# Fitting a two-helix minibinder to bacteriohemerythrin

A tyrosine stands out on one helix of this site, offering a binder both an aromatic ring and a hydroxyl group. It belongs to bacteriohemerythrin from Comamonadaceae, where the surrounding surface also includes a tryptophan, a pair of loop prolines and several acidic side chains.

Target sequence: MNTRLSQGHEAAENPLIWSDAFLLGYGPMDDTHREFVAVVSALIGSDDTRIAACFAEVEKHLRDHFSTEDRWMVETDFPPRDCHIDEHAAVLKSLEEVKERLVQGDFFTVRDFARELAKWFPGHADYLDSALSHWMSKLRTGGKPIVLRRKLSFDGSVIPETK

Starting binder, 67 residues: NEEEELKEKLKLEEKLKKKMKKLQKAVEKFFDNDSDEAVKELKKAAKEYSKAFLELFYFFFRILRER

Co-folded model of the target and the binder:
Amino acid sequence: MNTRLSQGHEAAENPLIWSDAFLLGYGPMDDTHREFVAVVSALIGSDDTRIAACFAEVEKHLRDHFSTEDRWMVETDFPPRDCHIDEHAAVLKSLEEVKERLVQGDFFTVRDFARELAKWFPGHADYLDSALSHWMSKLRTGGKPIVLRRKLSFDGSVIPETK
Amino acid sequence: NEEEELKEKLKLEEKLKKKMKKLQKAVEKFFDNDSDEAVKELKKAAKEYSKAFLELFYFFFRILRER
């Protein structure tokens, strides 16, 4: 069954559909990303009676998702971790502001936030999470362990690559 | 106004696209050779990308808050 969803001006538009193009090759991250797509899609498509419950699922997911990835980055000493962690923190800050709007009954802002998450995710995954996924996979599949990079005790010189 | 907001949005998107390309190249270089220079270049590219992303993200969210 390959029915395209109708494209209209309705608030039910959802640009985020899971496909194998999202797979990055590190199983724990791929599993988390599947859940992201599911919970954000459910929020976008929620009616007013379900929107608070769907928002709570998105919040739980984002906090778990980001804390897990942040932990991986810190524990393995992933070099570009600071900007990645900062991006996660910015999303959570926006989530907190939207949560206050939800309490006030501003469901429009909540659904707009969900659509902005859907727009944000492919770029975040393609550029930041793919680097992390590759790093974590390398550690798992026989690349140099992060512990071996503790060669920081050597004098710090690095032999330039010669061709 | 809406025209000025669109122009600002497009400028931020183009800046982000350029930083994304630089980041991708730095990631590939780092995974080919994790020299100190490659690590430094990767950190710089990632910081520049993140800054461009946050500028665009907060621009969108600022507009949403103004309703």

At the start, the binder's first helix lies against that tyrosine, target Y127, and nearby A131. Its second helix runs from target P79 and P80 past W120 toward E116. All structures and binding changes here are a computational model's predictions, not experimental observations. Each trial is compared with the parent, meaning the best design up to that point.

## Trial 1: L23M/L42Y/R62F

L23, on the binder's first helix, only grazes target Y127 and L128. On the second helix, L42 rests on target P80, while R62 has no lasting partner.

The variant is expected to be a stronger binder and becomes the parent. In a shifted pose, M23 settles against target Y127. Y42 keeps the P80 contact, reaches target A131 and hydrogen bonds to the backbone of Y127, while F62 finds no partner. Tyrosine's combination of ring and hydroxyl is a plausible source of the gain, but the changes are not tested separately.

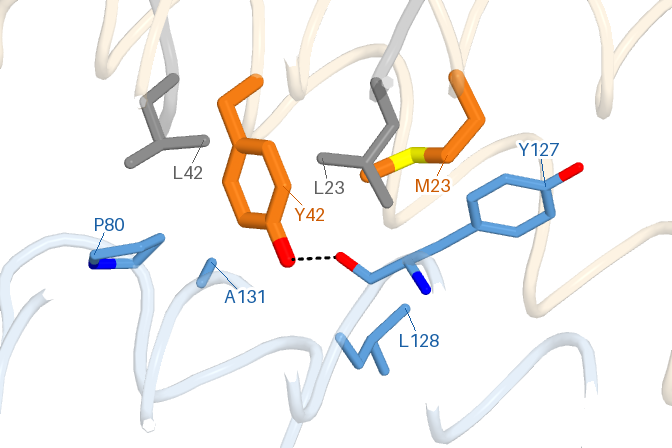
L42Y and L23M near target P80, Y127, L128 and A131, with old side chains in gray, new ones in orange and target residues in blue. Dashes in these pictures mark polar contacts in a single prediction; the text follows the consensus of the predictions, so the two can differ.

## Trial 2: M23S/L54V/L64K

Binder M23 lies against target Y127, L54 on the second helix against target A90, and L64 in the tail against target D112.

Computed binding goes down, so the parent stays. V54 still meets A90, but S23 hardly reaches the tyrosine, and K64 makes no lasting contact despite carrying the opposite charge to D112. All three changes give up nonpolar surface, which may account for the loss.

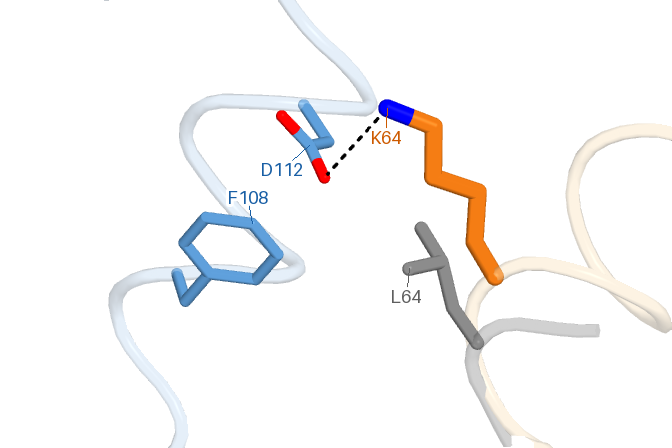
L64K with target F108 and D112.

## Trial 3: F30H/F60Y/F61H

Three binder phenylalanines become more polar rings. F30 on the first helix touches target F78, A131 and H134. Late in the second helix, F60 touches target D112 and E116, and F61 touches target V98, F113 and E116.

The combination is predicted to be damaging and is dropped. H30 merely brushes A131, Y60 retains only E116, and H61 only F113. The smaller, more polar histidines probably cover these patches less well, though no single change can be blamed.

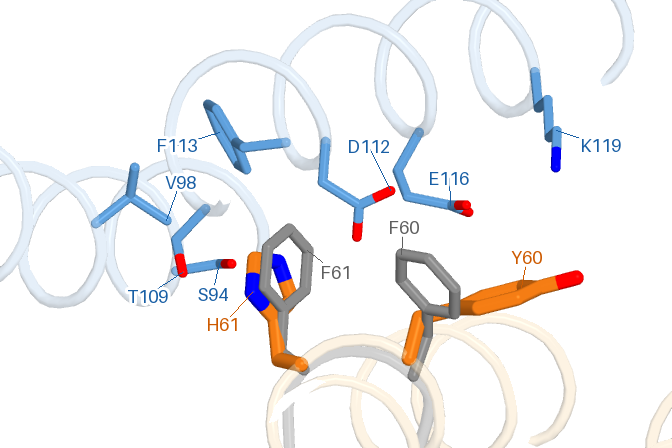
F61H and F60Y with target V98, D112, F113 and E116 among the residues shown.

## Trial 4: D34Q

D34, in the loop joining the binder's helices, forms a salt bridge with target K138.

Computed binding is essentially unchanged, and the parent keeps D34. Glutamine hydrogen bonds to the same lysine, suggesting that a neutral polar partner can stand in for the charge pair.

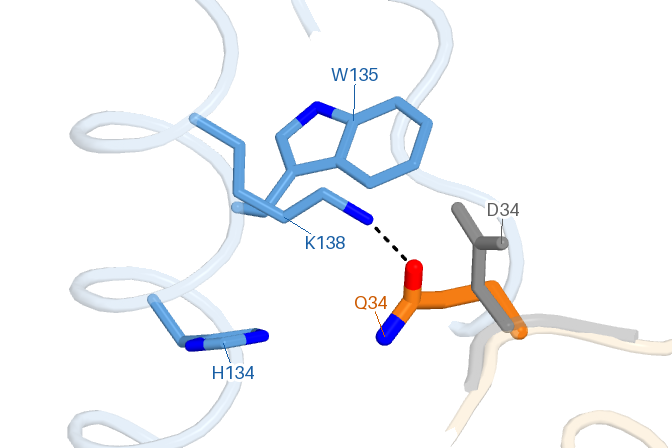
D34Q beside target H134, W135 and K138.

## Trial 5: D34K

The same binder aspartate, paired with target K138, now has its charge reversed.

This is predicted to destabilize the complex and is not kept. K34 lies against K138, bringing two positive charges together, and binder Y49 loses touch with target L128. Since glutamine is tolerated here, repulsion is a likelier cause than the missing salt bridge.

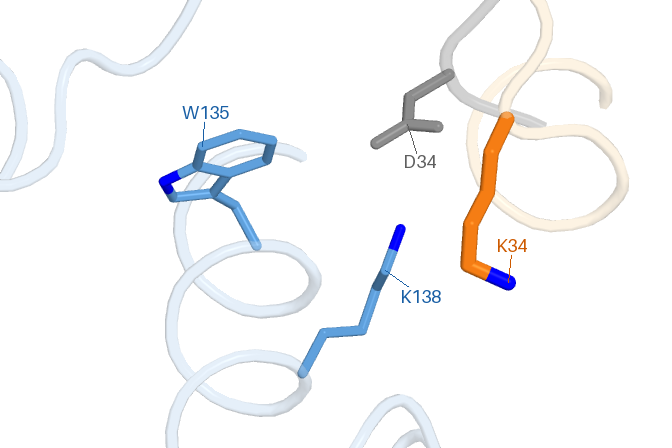
D34K beside target W135 and K138.

## Trial 6: M23F

Binder M23, which rests on target Y127, is exchanged for an aromatic residue.

The variant underperforms in silico, so methionine stays. F23 touches both Y127 and L128 of the target, but the pose moves and binder F30 loses target H134. A rigid ring may be harder to accommodate than a flexible chain, so that a contact gained locally costs fit elsewhere.

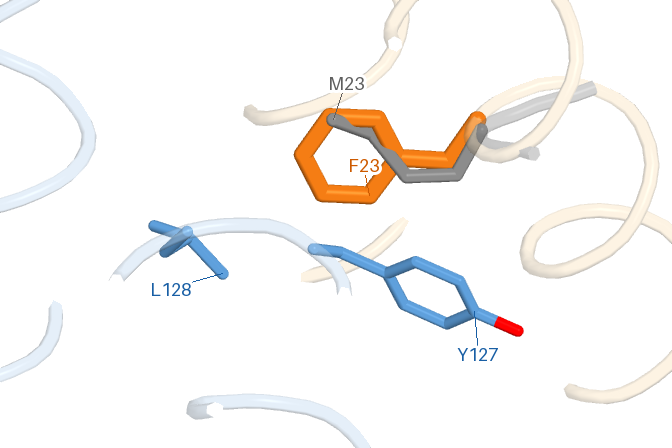
M23F with target Y127 and L128.

## Trial 7: A46D

A46, on the binder's second helix, places its methyl group against target C83.

Computed binding falls sharply, and the change is discarded. The model cannot place this binder reliably, so there are no new contacts to interpret. One reasonable guess is that the spot has too little room and too little water for a carboxylate.

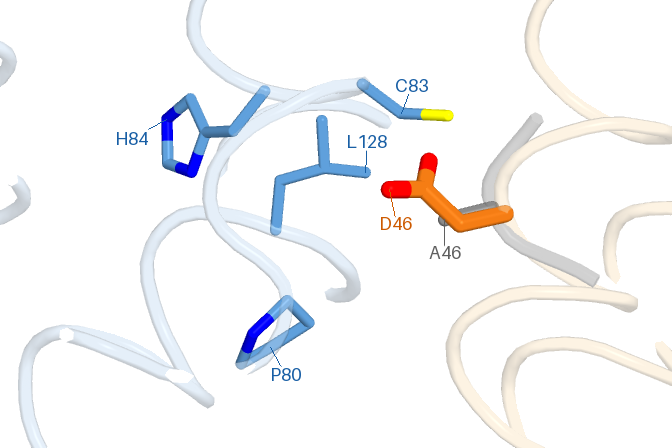
A46D with target P80, C83, H84 and L128.

## Trial 8: K43S

One helical turn earlier, binder K43 leans on target P80.

Serine is predicted to be tolerated, with no real gain, and is not adopted. It scarcely reaches the proline, which suggests that this contact contributes little.

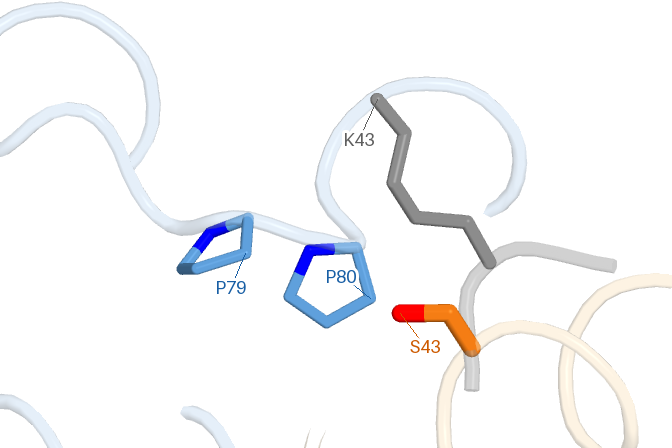
K43S next to target P79 and P80.

## Trial 9: M20D/L54F

M20 on the binder's first helix touches target Y127, and L54 on the second touches target A90.

The pair outperforms the parent in silico and is carried forward. D20 stays against Y127 and adds a hydrogen bond to it, while F54 spreads across target E87, A90, V91 and W120. The pose shifts, and binder Y49 leaves target L128. The hydrogen bond, the broader packing or both could be responsible.

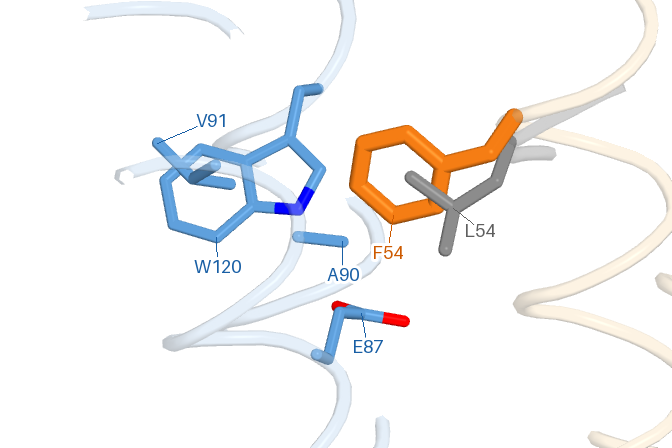
L54F with target E87, A90, V91 and W120.

## Trial 10: F31I/K43W

F31, near the end of the binder's first helix, covers target S130, A131 and H134. Binder K43 sits on target P80.

Computed binding holds level, and neither change is kept. I31 retains S130 and H134, W43 stays on P80, and binder A46 loses target C83. Together with the serine result, this hints that side-chain size matters little at position 43.

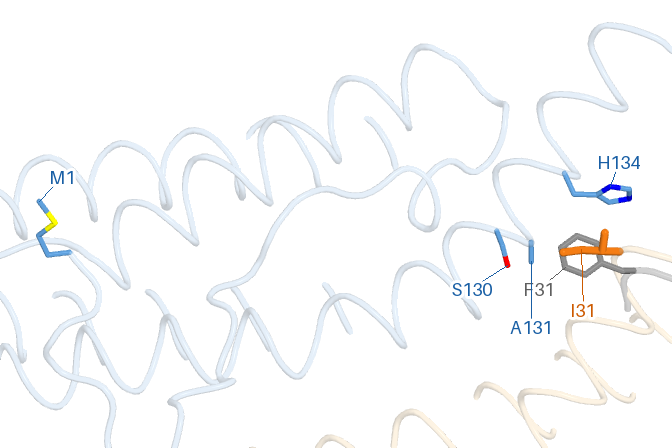
F31I with target M1, S130, A131 and H134.

## Trial 11: A46R/F54W/F60M

Along the binder's second helix, A46 meets target C83, F54 covers target E87, A90, V91 and W120, and F60 now only skims target E116.

This design is expected to be a much weaker binder, and the parent stands. R46 forms a salt bridge with target E87 and touches L128, W54 moves to target V91 and S94, and M60 rests on E116. Contacts grow around target P80 and C83, but binder Y49 loses target Y127 and binder F57 loses target S94. Extra bulk at 46 or 54 may disturb how the helix sits, and the new salt bridge evidently does not rescue the combination.

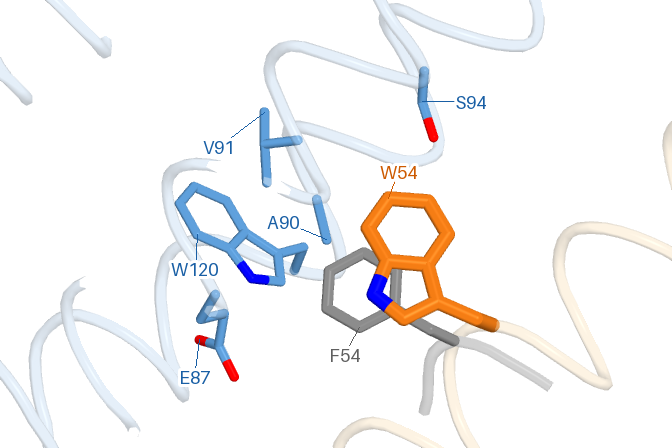
F54W with target E87, A90, V91, S94 and W120.

## Trial 12: F61L

In the current parent, binder F61 lies against target V98 and T109.

Leucine is predicted to stabilize the complex and joins the parent. It contacts target D112 and F113 instead, while binder F30 picks up target P80 and binder F62 picks up target R101. This gain can be assigned to a single change. A smaller side chain that is still nonpolar probably lets the helix settle more comfortably.

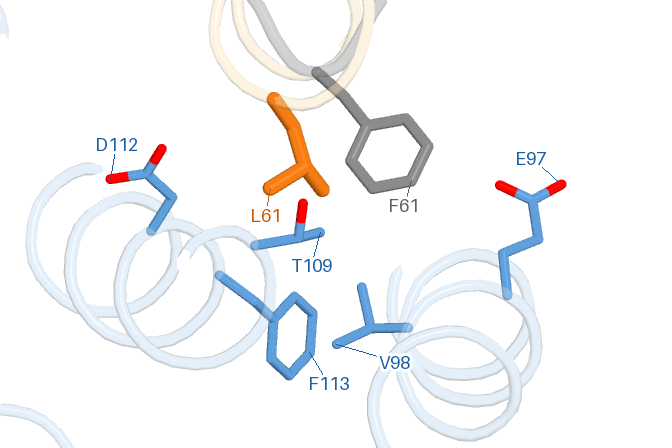
F61L among target E97, V98, T109, D112 and F113.

## Trial 13: V27I/R67W

V27 on the binder's first helix touches target Y127, while its terminal R67 has no consistent contact.

The variant performs on a par with the parent in silico and is set aside. I27 meets the same tyrosine, W67 stays unengaged, and binder Y58 gains a hydrogen bond to target E97. Neither larger side chain finds a new partner, which may be why little changes.

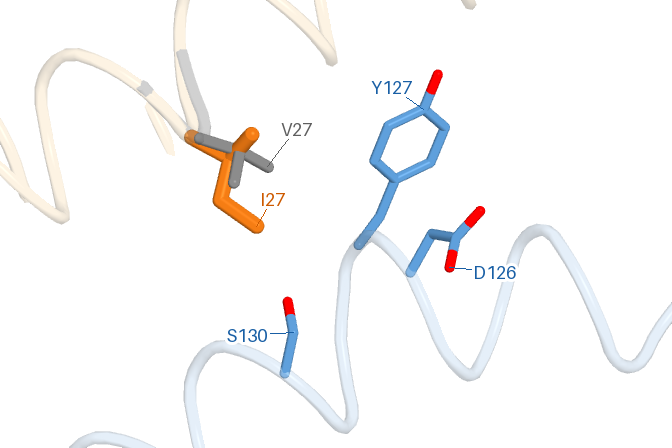
V27I with target D126, Y127 and S130.

## Trial 14: V39T/R65G

V39, early in the binder's second helix, rests on target P79 and P80. R65, in its tail, holds nothing steadily.

Both changes are predicted to be tolerated together, without benefit, so the parent remains. Threonine, similar in shape to valine, keeps both prolines, and G65 just brushes target D112. The arginine probably has little to lose in this pose.

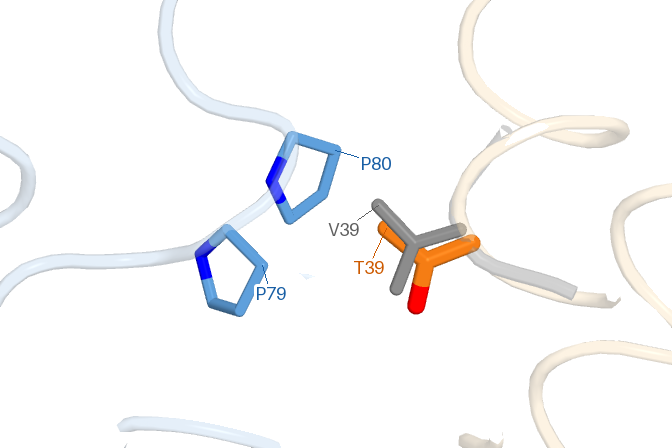
V39T beside target P79 and P80.

## Trial 15: F54M/F60R

Binder F54 spans target E87, A90, V91 and W120, and binder F60 sets its ring against the acidic target E116.

The pair is predicted to be advantageous and makes a new parent. M54 keeps all those partners except W120. R60 lies along E116 and forms a salt bridge with it, although the positive target K119 is close. Binder F57 gains target L117 and W120, and binder F62 gains target S94, while some contacts with target P79, P80 and C83 disappear. Charge pairing at 60 may help, and the slimmer methionine may make room for F57, but their shares cannot be separated.

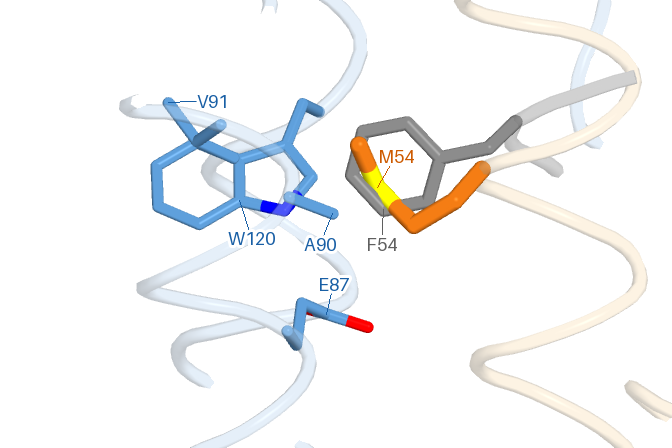
F54M with target E87, A90, V91 and W120.

## Trial 16: F57Y/R67M

F57, on the binder's second helix, now nestles among target F113, E116, L117 and W120. In this parent, binder R67 forms a salt bridge with target D112.

There is no appreciable change in computed binding, and the variant is not taken up. Y57 hydrogen bonds to target S94 and keeps E116 and W120, but gives up F113 and L117. M67 disengages, and binder F31 loses target A131. The new hydrogen bond may roughly offset these losses.

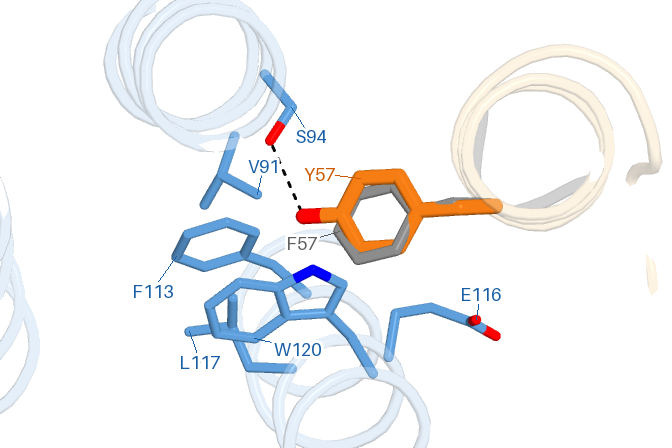
F57Y among target V91, S94, F113, E116, L117 and W120.

## Trial 17: D20I/F53S

Binder D20 touches and hydrogen bonds to target Y127, while F53 on the second helix lies on target W120.

The design is expected to bind about as well as the parent, which is retained. I20 contacts Y127 without the hydrogen bond, and S53 hardly reaches W120. Binder V39 and Y49 gain target P79 and G123, respectively, while binder F31 loses target A131. Neither original side chain appears essential, though the new contacts could be compensating.

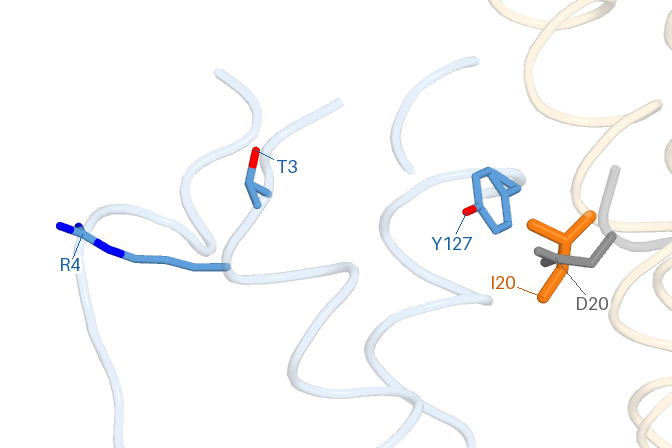
D20I with target T3, R4 and Y127.

## The resulting design: M20D/L23M/L42Y/L54M/F60R/F61L/R62F

The best design overall comes from trial 15 and is expected to be a far stronger binder than the starting one, with a confidently predicted interface.

Final sequence: NEEEELKEKLKLEEKLKKKDKKMQKAVEKFFDNDSDEAVKEYKKAAKEYSKAFMELFYFRLFILRER

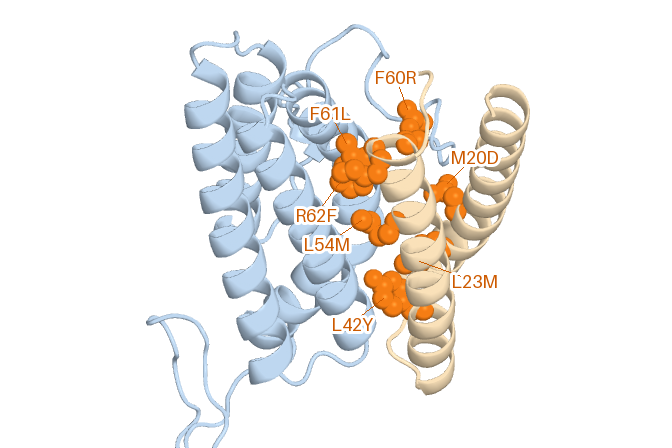
The whole final complex, with the target in pale blue, the binder in pale orange and side chains that differ from the start as orange spheres.

## What this target wants

The predictions favor a binder that surrounds target Y127, here with D20, M23, Q24, V27 and Y49. Binder Y42 hydrogen bonds to that tyrosine's backbone while bridging target P80 and A131, and binder F30 and F31 cover the surface around A131. Methionine suits position 23 better than phenylalanine, and position 34 does well with an acidic or neutral polar partner for target K138.

Along the second helix, the favored design uses nonpolar side chains that fit without excess bulk: M54 over target A90 and V91, F57 against target L117 and W120, L61 on target F113, and F62 on target V98. Binder R60 supplies a positive partner for target E116. Of the changes kept, only F61L shows its predicted benefit in isolation. Binder positions 20, 27, 31, 39, 43, 53, 65 and 67 accept the alternatives tried, as does 57 with tyrosine.

The predictions argue for keeping alanine at binder position 46, since both designs with a larger, charged residue there suffer large computed losses. They also argue against a positive charge facing target K138 and, less certainly because the changes come in groups, against serine at 23, valine or tryptophan at 54, and histidine at 30 or 61.